# Shaping a minibinder for ATP synthase subunit delta

The target is subunit delta of ATP synthase from Eubacteriales, or possibly one domain of it. In bacteria, this subunit helps join the enzyme's catalytic head to its peripheral stalk.

Target sequence: MTGRGREYASALFDVAVSDDCLDEVYEGLKVIREVLEGSEEFVELLMSPAIPKEERVHIVEQSFGGNVCEDLVAFMCVLTEKSHVRDLWECFEVFDELYKEAARKSTAIIRSAVELSDDAKKRLVEKLQKISGHSVEPVYRIDESLIGGVIVEMEGMRLDGSIRKKLQEIKEVMEP

The starting design is a helical minibinder of 68 residues: MSRRRKRFRRRLRRLLEENEEVFEELIEDGDDDDREMARFLRRIVRIVFSFFRRIARVVRRRRRRRRR

The predicted pose of the binder on its target:
């Protein structure tokens, strides 16, 4: 491994997070991996010097456009233009690591009018971990504008409506 | 070589914009000097259209699994 696939995976991961499409990119990478593993002739075609680079990129656009998200189409075009398509195999492995690590960690910003006791902090973190299914790293902030209770904001976590509702219920129970 | 390369590029783009059924019509009128180019174009189009069908099949299958 050259380490170049790791750099590509990290860059793609950063773009996917920035564009709020991490799940789409992850699923699209699994599609790309599956089709390319059974399509060595296509990989060879994308690396062929007998085909001008512009035409290889056009083939990528036509093949992946509409089948995976736009960030992945652009990514494949870059790899094709640089003749680095074979770095994809390392990229798949590294992105899988990054995706799973992100899915297992969440930061919780916890705002309260007064400092929470150590026992309250421990109980809150344990409850957040049970509800989210993630490892939770708390960041405590005092917000004197709060009359009472606690506001919890989860970062780095992909929330659905049922989790958000449960978090709101926790906020109400934790009021002093 | 430049003239041949320009014709190759133009033919390839047209073939990729059309379906597989039309590519034989677009290739067959090459002269004898272009027989190797025609064979190469046929191979490229075959590989690309085979890949189109493969990726569409995979995407459809994975979308079914996610819905279940």
């Amino acid at each position: 491994m050259t380490g170049r696939g790791r750099e590509y995976a990290s860059a793609l991961f950063d773009v996917a997070v920035s564009d709020d499409c991490l799940d789409e990119v992850y699923e699209g990478l699994k599609v790309i991996r599956e089709v390319l593993e059974g399509s060595e002739e296509f990989v060879e075609l994308l690396m062929s010097p007998a085909i001008p680079k512009e035409e290889r990129v056009h083939i990528v656009e036509q093949s992946f456009g509409g089948n995976v998200c736009e960030d992945l189409v652009a990514f494949m075009c870059v790899l094709t233009e640089k003749s680095h398509v074979r770095d994809l195999w390392e990229c798949f492995e590294v992105f899988d690591e990054l995706y799973k690590e992100a899915a297992r960690k969440s930061t919780a910003i916890i705002r309260s009018a007064v400092e929470l006791s150590d026992d309250a902090k421990k109980r809150l973190v344990e409850k957040l971990q049970k509800i989210s299914g993630h490892s939770v790293e708390p960041v405590y902030r005092i917000d004197e504008s709060l009359i009472g209770g606690v506001i919890v904001e989860m970062e780095g976590m992909r929330l659905d409506g049922s989790i958000r509702k449960k978090l709101q219920e926790i906020k109400e129970v934790m009021e002093p | 070589m430049s003239r041949r390369r320009k014709r190759f590029r133009r033919r390839l783009r047209r073939l990729l914009e059309e379906n597989e059924e039309v590519f034989e019509e677009l290739i067959e009128d090459g002269d004898d000097d272009d027989r190797e180019m025609a064979r190469f174009l046929r191979r490229i189009v075959r590989i690309v259209f085979s890949f189109f069908r493969r990726i569409a099949r995979v995407v459809r299958r994975r979308r079914r699994r996610r819905r279940r």

The site runs from the target's Lys30 to Asn67, across helices and loops. It mixes hydrophobic residues, including Val35, Phe42, Leu45, Ile51 and Ile59, with the acidic Glu34, Glu41 and Glu55. The binder meets it with its first and third helices.

Every structure and outcome here is a computer prediction, with no lab measurement behind it. Each step makes one or more substitutions in the template, meaning the best design so far, and is compared with it.

## The third helix beside the target's Ile51

Assuming the binder's phenylalanine 40 goes to methionine, the complex is predicted to be about as stable as before. Phe40 rests against the target's Ala50 and Ile51, whereas methionine only grazes Ala50. That packing seems to contribute little, and the template stays as it is.

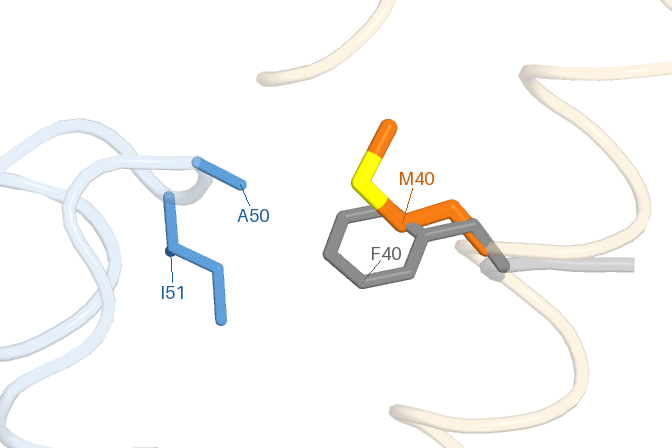
Phenylalanine 40 to methionine beside the target's Ala50 and Ile51, with the old side chain gray, the new one orange and target residues blue. Throughout, dashed lines are the polar contacts of just the one model drawn; the discussion ignores those that don't recur across predictions.

Changing phenylalanine 40 to tyrosine, isoleucine 47 to valine and arginine 54 to tyrosine hurts predicted binding badly. In the template, Ile47 lies against the target's Glu41, Phe42 and Leu45, while Arg54 touches Val35 and Gly38 and hydrogen bonds to the Val35 backbone. The variant has no reliable pose, so its contacts cannot be read and no single substitution can be blamed.

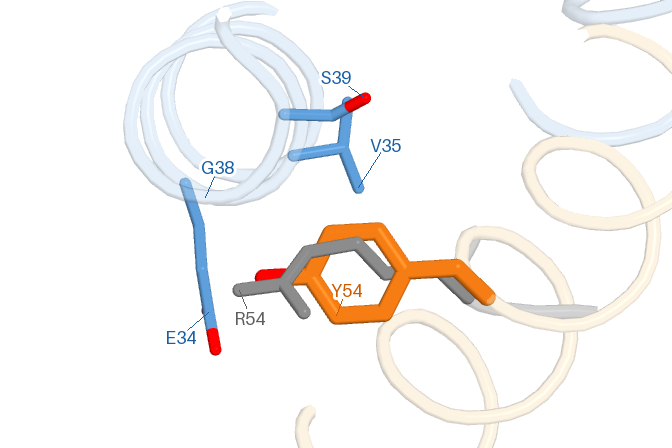
Arginine 54 to tyrosine, with the target's Glu34, Val35, Gly38 and Ser39.

Isoleucine 44 to tryptophan, when placed in the template, shifts predicted binding very unfavorably. Ile44 fits against the target's Leu45 and Ile51, but with tryptophan no convincing complex emerges. Both side chains are hydrophobic, so the likely trouble is a double ring too bulky for the space.

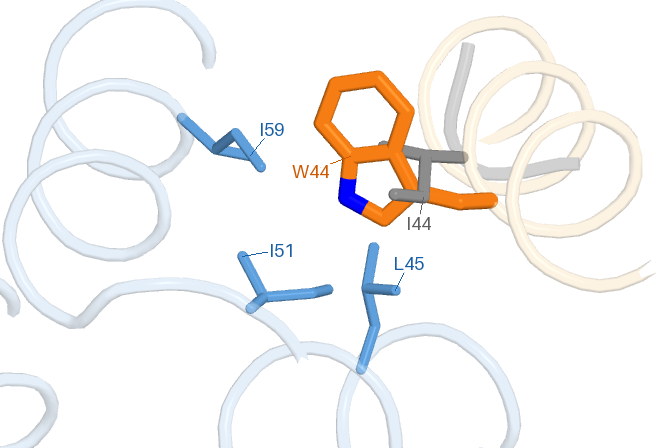
Isoleucine 44 to tryptophan, with the target's Leu45, Ile51 and Ile59.

With isoleucine 44 to tryptophan, arginine 61 to lysine and arginine 62 to aspartate introduced, predicted affinity falls steeply. Both arginines form salt bridges with the target's Glu34, which aspartate would tend to repel. The pose is again uncertain, and since tryptophan alone does similar damage, we learn little about the arginines.

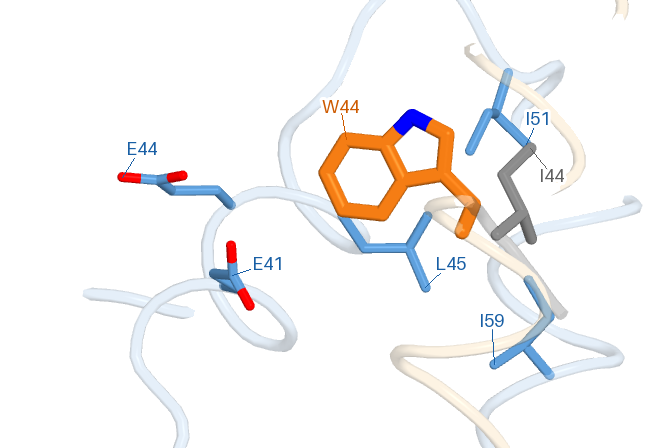
Isoleucine 44 to tryptophan, with the target's Glu41, Glu44, Leu45, Ile51 and Ile59.

## Around the edges of the site

The next substitution is arginine 9 to valine, and the modelled hold on the target is looser. Arg9, on the first helix, lies along the target's Glu55 and forms a salt bridge with it. Valine is short and uncharged and makes no lasting contact, suggesting that reach and charge matter here.

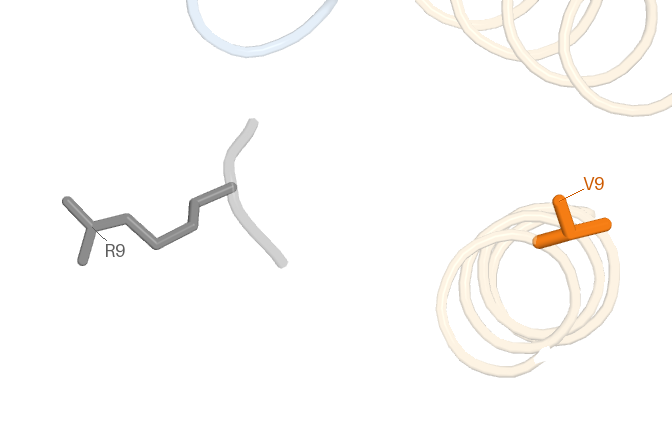
Arginine 9 to valine, with the old binder laid onto the new pose and no target residue close enough to draw.

With valine 58 to leucine, the binder is expected to bind less tightly. Val58 touches the target's Val31, Glu34 and Val35, and leucine loses Val35. The binder's Phe52, Arg54 and Arg62 also lose some packing, though its Arg66 gains a salt bridge to the target's Glu27. The longer side chain may nudge the helix out of place.

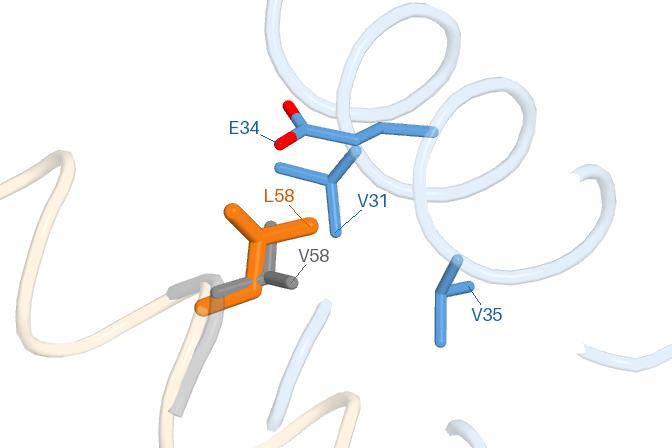
Valine 58 to leucine, with the target's Val31, Glu34 and Val35.

If phenylalanine 52 goes to arginine, the complex is predicted to be more stable. Phe52 sits against the target's polar Gln62 and Ser63. Arginine keeps only Ser63, and the salt bridge from the binder's Arg46 to the target's Glu41 disappears, so the contacts do not explain the gain. A polar side chain may simply suit these neighbors better. Arg52 joins the template.

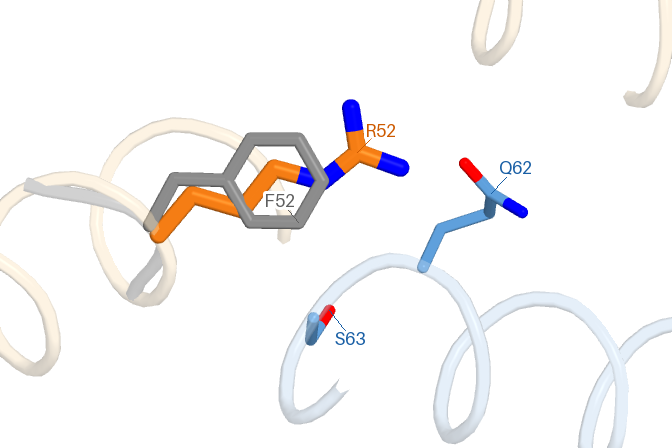
Phenylalanine 52 to arginine, with the target's Gln62 and Ser63.

Changing isoleucine 47 to alanine, phenylalanine 51 to glutamate and arginine 62 to glutamate greatly weakens predicted binding. The binder's Phe51 nestles among the target's Val35, Leu36, Ser39, Phe42, Ser63 and Phe64, a mostly oily pocket where a charge should be costly. Alanine also trims the packing surface at 47, and Glu62 would face the target's acidic Glu34. Any of these could contribute, and no dependable pose remains to tell them apart.

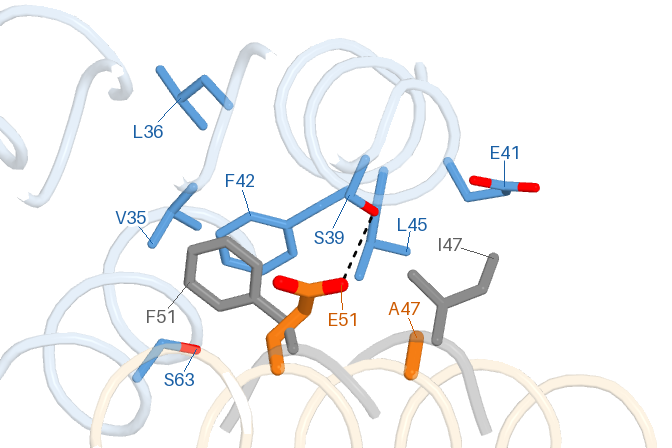
Phenylalanine 51 to glutamate and isoleucine 47 to alanine, with target residues including Val35, Leu36, Phe42 and Leu45.

Glutamate 28 to glutamine leaves predicted binding about where it was. This position is on the binder's second helix, and neither side chain stays in touch with the target, which probably explains why removing the charge matters so little. The template keeps Glu28.

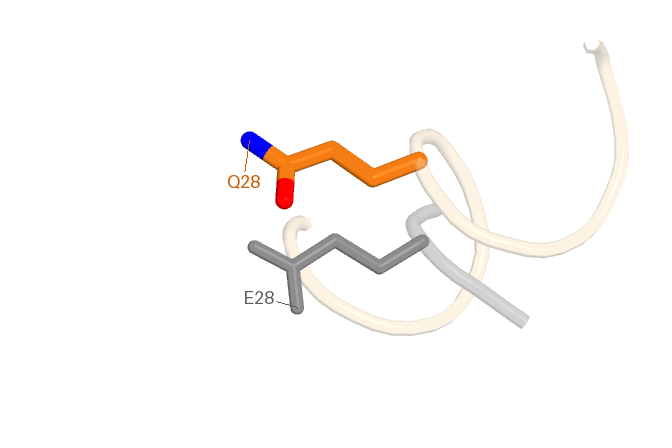
Glutamate 28 to glutamine, with no target residue close enough to draw.

## The first and third helices together

With glutamate 17 to aspartate, arginine 54 to tyrosine and arginine 67 to proline introduced, predicted affinity rises. Glu17 only brushes the target's His58, while the shorter aspartate hydrogen bonds to both His58 and Gln62. Arg54 by now touches just the target's Val35, and tyrosine covers Gly38 too, where the lack of a side chain leaves room for a ring. Position 67 makes no steady contact either way.

The binder's Arg5, Arg9 and Leu16 also gain packing, while its Phe40 and Val58 lose some. The credit cannot be divided, but Tyr54 is evidently tolerated in this company. All three substitutions enter the template.

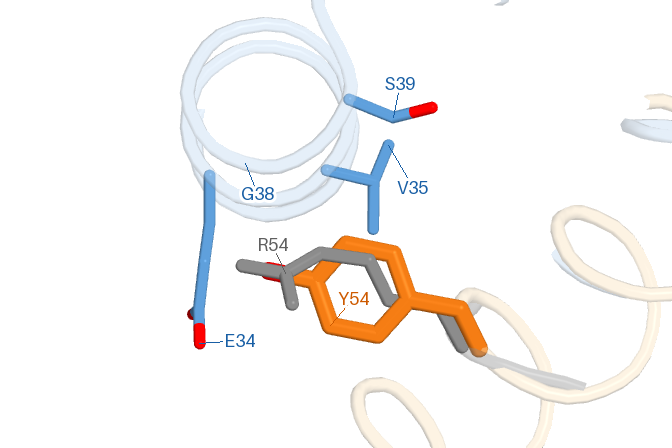
Arginine 54 to tyrosine, with the target's Glu34, Val35, Gly38 and Ser39.

Next come phenylalanine 51 to asparagine, tyrosine 54 to isoleucine and arginine 62 to serine, and the modelled hold is much looser. They remove the ring in the pocket, the ring over the target's Gly38 and a salt bridge to its Glu34. These losses plausibly add up, though the variant's pose is too uncertain to inspect.

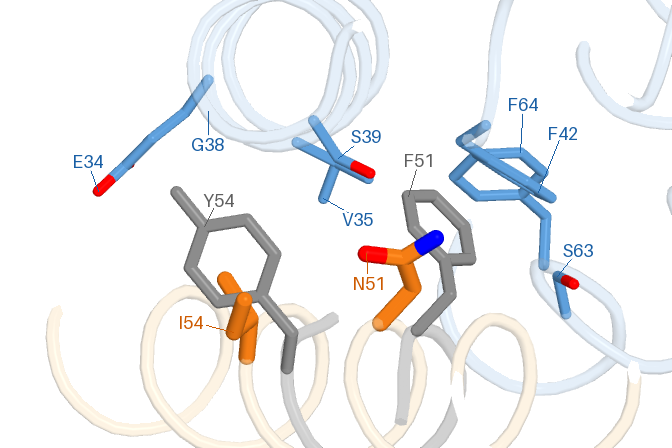
Phenylalanine 51 to asparagine and tyrosine 54 to isoleucine, with target residues including Val35, Gly38, Phe42 and Phe64.

With phenylalanine 8 to tryptophan, arginine 9 to glutamate and isoleucine 47 to leucine, the binder is expected to bind far less tightly. Tryptophan loses Phe8's contact with the target's Pro52. Glu9 still touches the target's Pro52 and Glu55, but puts like charges where a salt bridge was. Leu47 keeps the same partners as isoleucine, so suspicion falls mainly on the first helix.

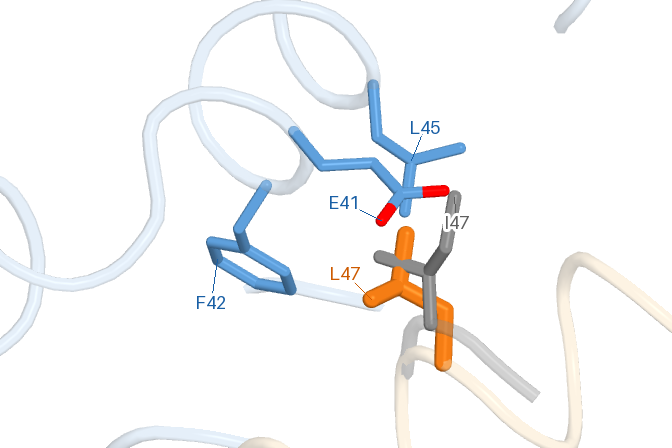
Isoleucine 47 to leucine, with the target's Glu41, Phe42 and Leu45.

Assuming leucine 12 goes to isoleucine, isoleucine 44 to valine and isoleucine 55 to leucine, the complex is predicted to be less stable. Each conservative swap drops a target contact: position 12 loses Glu55, 44 loses Ile51 and 55 loses Val31. The first helix sheds further packing, and gains at the binder's Phe40, Arg46 and Arg52 apparently do not compensate. Shape seems to count as well as hydrophobicity.

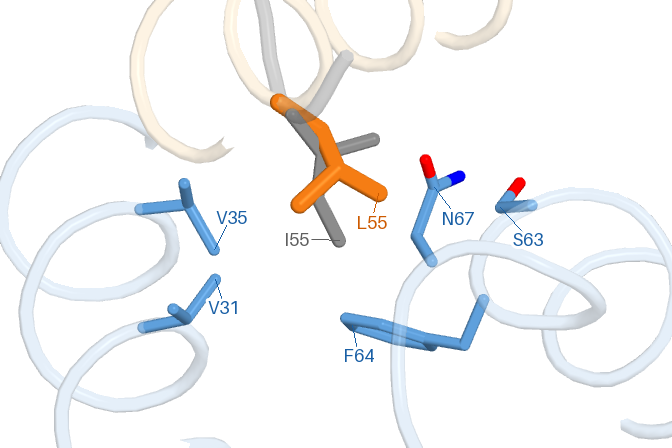
Isoleucine 55 to leucine, with the target's Val31, Val35, Ser63, Phe64 and Asn67.

Changing phenylalanine 8 to isoleucine, valine 58 to glutamate and valine 59 to serine hurts predicted binding severely. In the template, Phe8 meets the target's Pro52, Val58 its Glu34 and Val35, and Val59 its Val31 and Asn67. Polar replacements for the valines would give up hydrophobic cover and set an acid beside Glu34, but without a trustworthy pose this remains a guess.

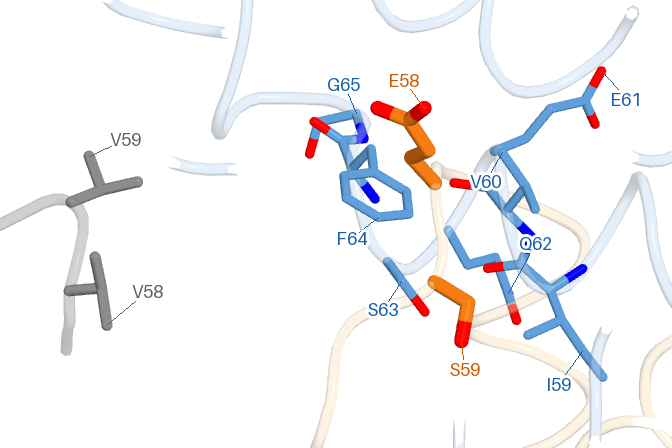
Valine 58 to glutamate and valine 59 to serine, with the variant laid onto the earlier design's pose and target residues Ile59 through Gly65 drawn.

Aspartate 17 to serine, phenylalanine 51 to threonine and alanine 56 to asparagine together shift predicted binding unfavorably. Serine loses the hydrogen bonds to the target's His58 and Gln62, and threonine reaches only Phe42 in the pocket. Position 56 skims the target's Asn67 either way. The changes at 17 and 51 are the likelier causes.

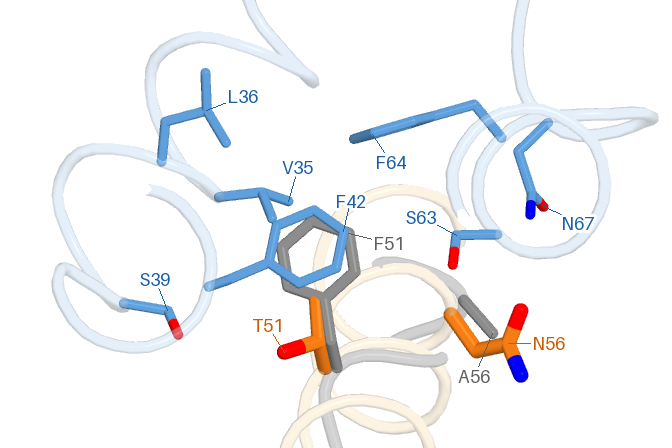
Phenylalanine 51 to threonine and alanine 56 to asparagine, with target residues including Val35, Phe42, Phe64 and Asn67.

## In and around the binding face

With glycine 30 to valine, valine 45 to methionine and arginine 66 to proline introduced, predicted affinity rises sharply. None of these positions steadily touches the target, before or after. Elsewhere, the binder's Arg46 regains its salt bridge to the target's Glu41, Tyr54 hydrogen bonds to the backbone of the target's Glu34, and Arg52 stops packing against the target's Ser63. The effect looks indirect, perhaps through how the binder's helices settle, and the contacts do not show which substitution is responsible. All three are carried forward.

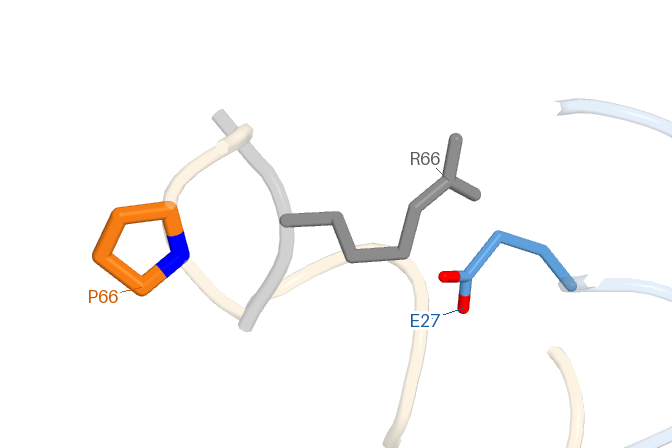
Arginine 66 to proline, with the target's Glu27.

The following step takes arginine 9 to lysine, valine 48 to alanine and arginine 63 to histidine, and the modelled hold is far looser. Lysine keeps the target's Glu55 and forms a salt bridge with Glu54, but loses Pro52. Alanine cannot reach the target's Ile59 as Val48 does, and histidine gives up faint contacts with its Gly66 and Asn67. Tyr54's hydrogen bond goes too. The new salt bridge apparently cannot offset these losses.

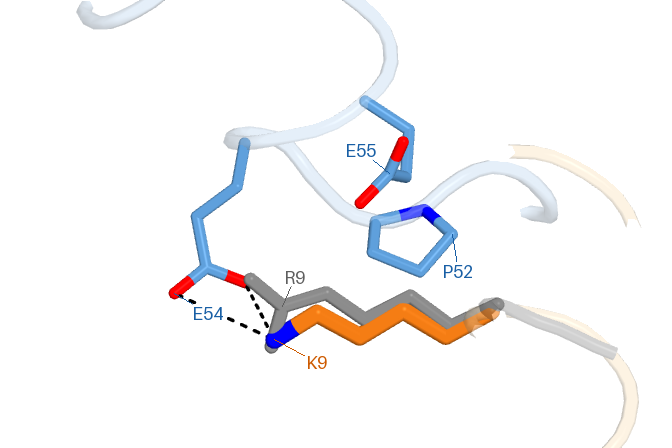
Arginine 9 to lysine, with the target's Pro52, Glu54 and Glu55.

With leucine 16 to valine, isoleucine 44 to leucine and phenylalanine 51 to glutamine, the binder is expected to bind much less tightly. Val16 still touches the target's His58 and Ile59, and Leu44 its Leu45 and Ile51, but the binder's positions 16, 17 and 52 all lose hydrogen bonds to the target's Gln62. Glutamine hydrogen bonds to the target's Ser39 yet packs only against Phe42, probably a poor trade for a ring that fills the pocket.

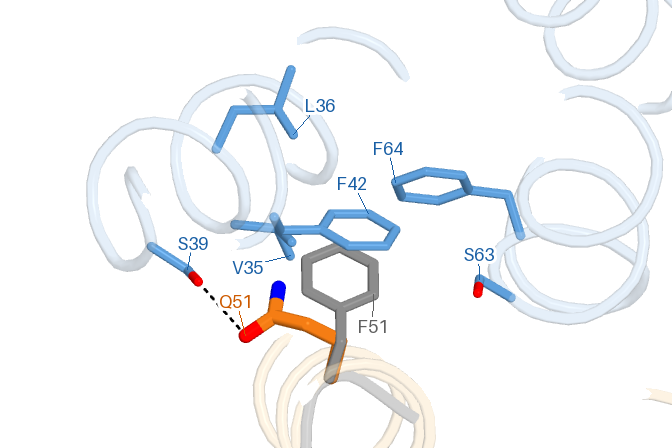
Phenylalanine 51 to glutamine, with the target's Val35, Leu36, Ser39, Phe42, Ser63 and Phe64.

## What this target wants

The best design carries Asp17, Val30, Met45, Arg52, Tyr54, Pro66 and Pro67. It is predicted to bind far better than the start, with a confidently modelled interface.

Final sequence: MSRRRKRFRRRLRRLLDENEEVFEELIEDVDDDDREMARFLRRIMRIVFSFRRYIARVVRRRRRRPPR

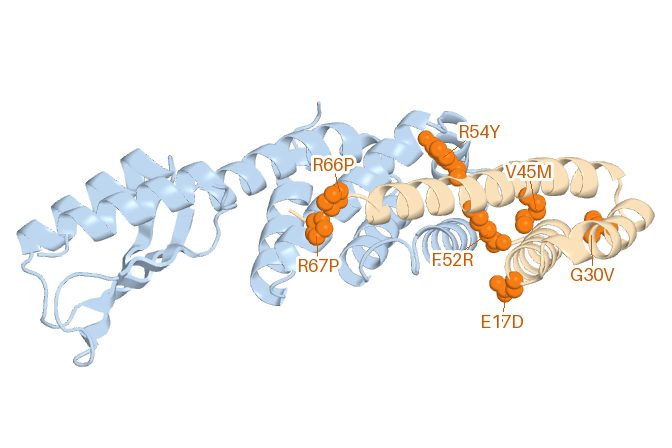
The whole final complex, with the target pale blue, the binder pale orange and side chains that differ from the start as orange spheres.

The predictions favor a closely fitted hydrophobic stripe on the binder's third helix. At its center, Phe51 fills the pocket around the target's Val35, Phe42 and Phe64. Every variant with a polar residue there fares worse, though each carries other substitutions. The binder's Ile44, Ile47, Val48, Ile55 and Val58 complete the stripe with medium or small branched side chains.

Around it, the favored design pairs positive charge with the target's acids: Arg13 with Glu55, Arg46 with Glu41, and Arg61 and Arg62 with Glu34. On the first helix, the binder's Phe8 and Arg9 lie against the target's Pro52, and Arg9 also runs along Glu55. The target's Gln62 takes hydrogen bonds from the binder's Asp17 and Arg52, while Tyr54 covers the target's Val35 and Gly38. The binder's Val30, Met45 and Pro66 are worth keeping as a set, despite making no steady contact.

The predictions argue most directly against tryptophan at binder position 44, leucine at 58 and valine at 9. With less certainty, they also discourage polar residues in the central pocket, smaller side chains along the stripe, and acids facing the target's Glu34 or Glu55.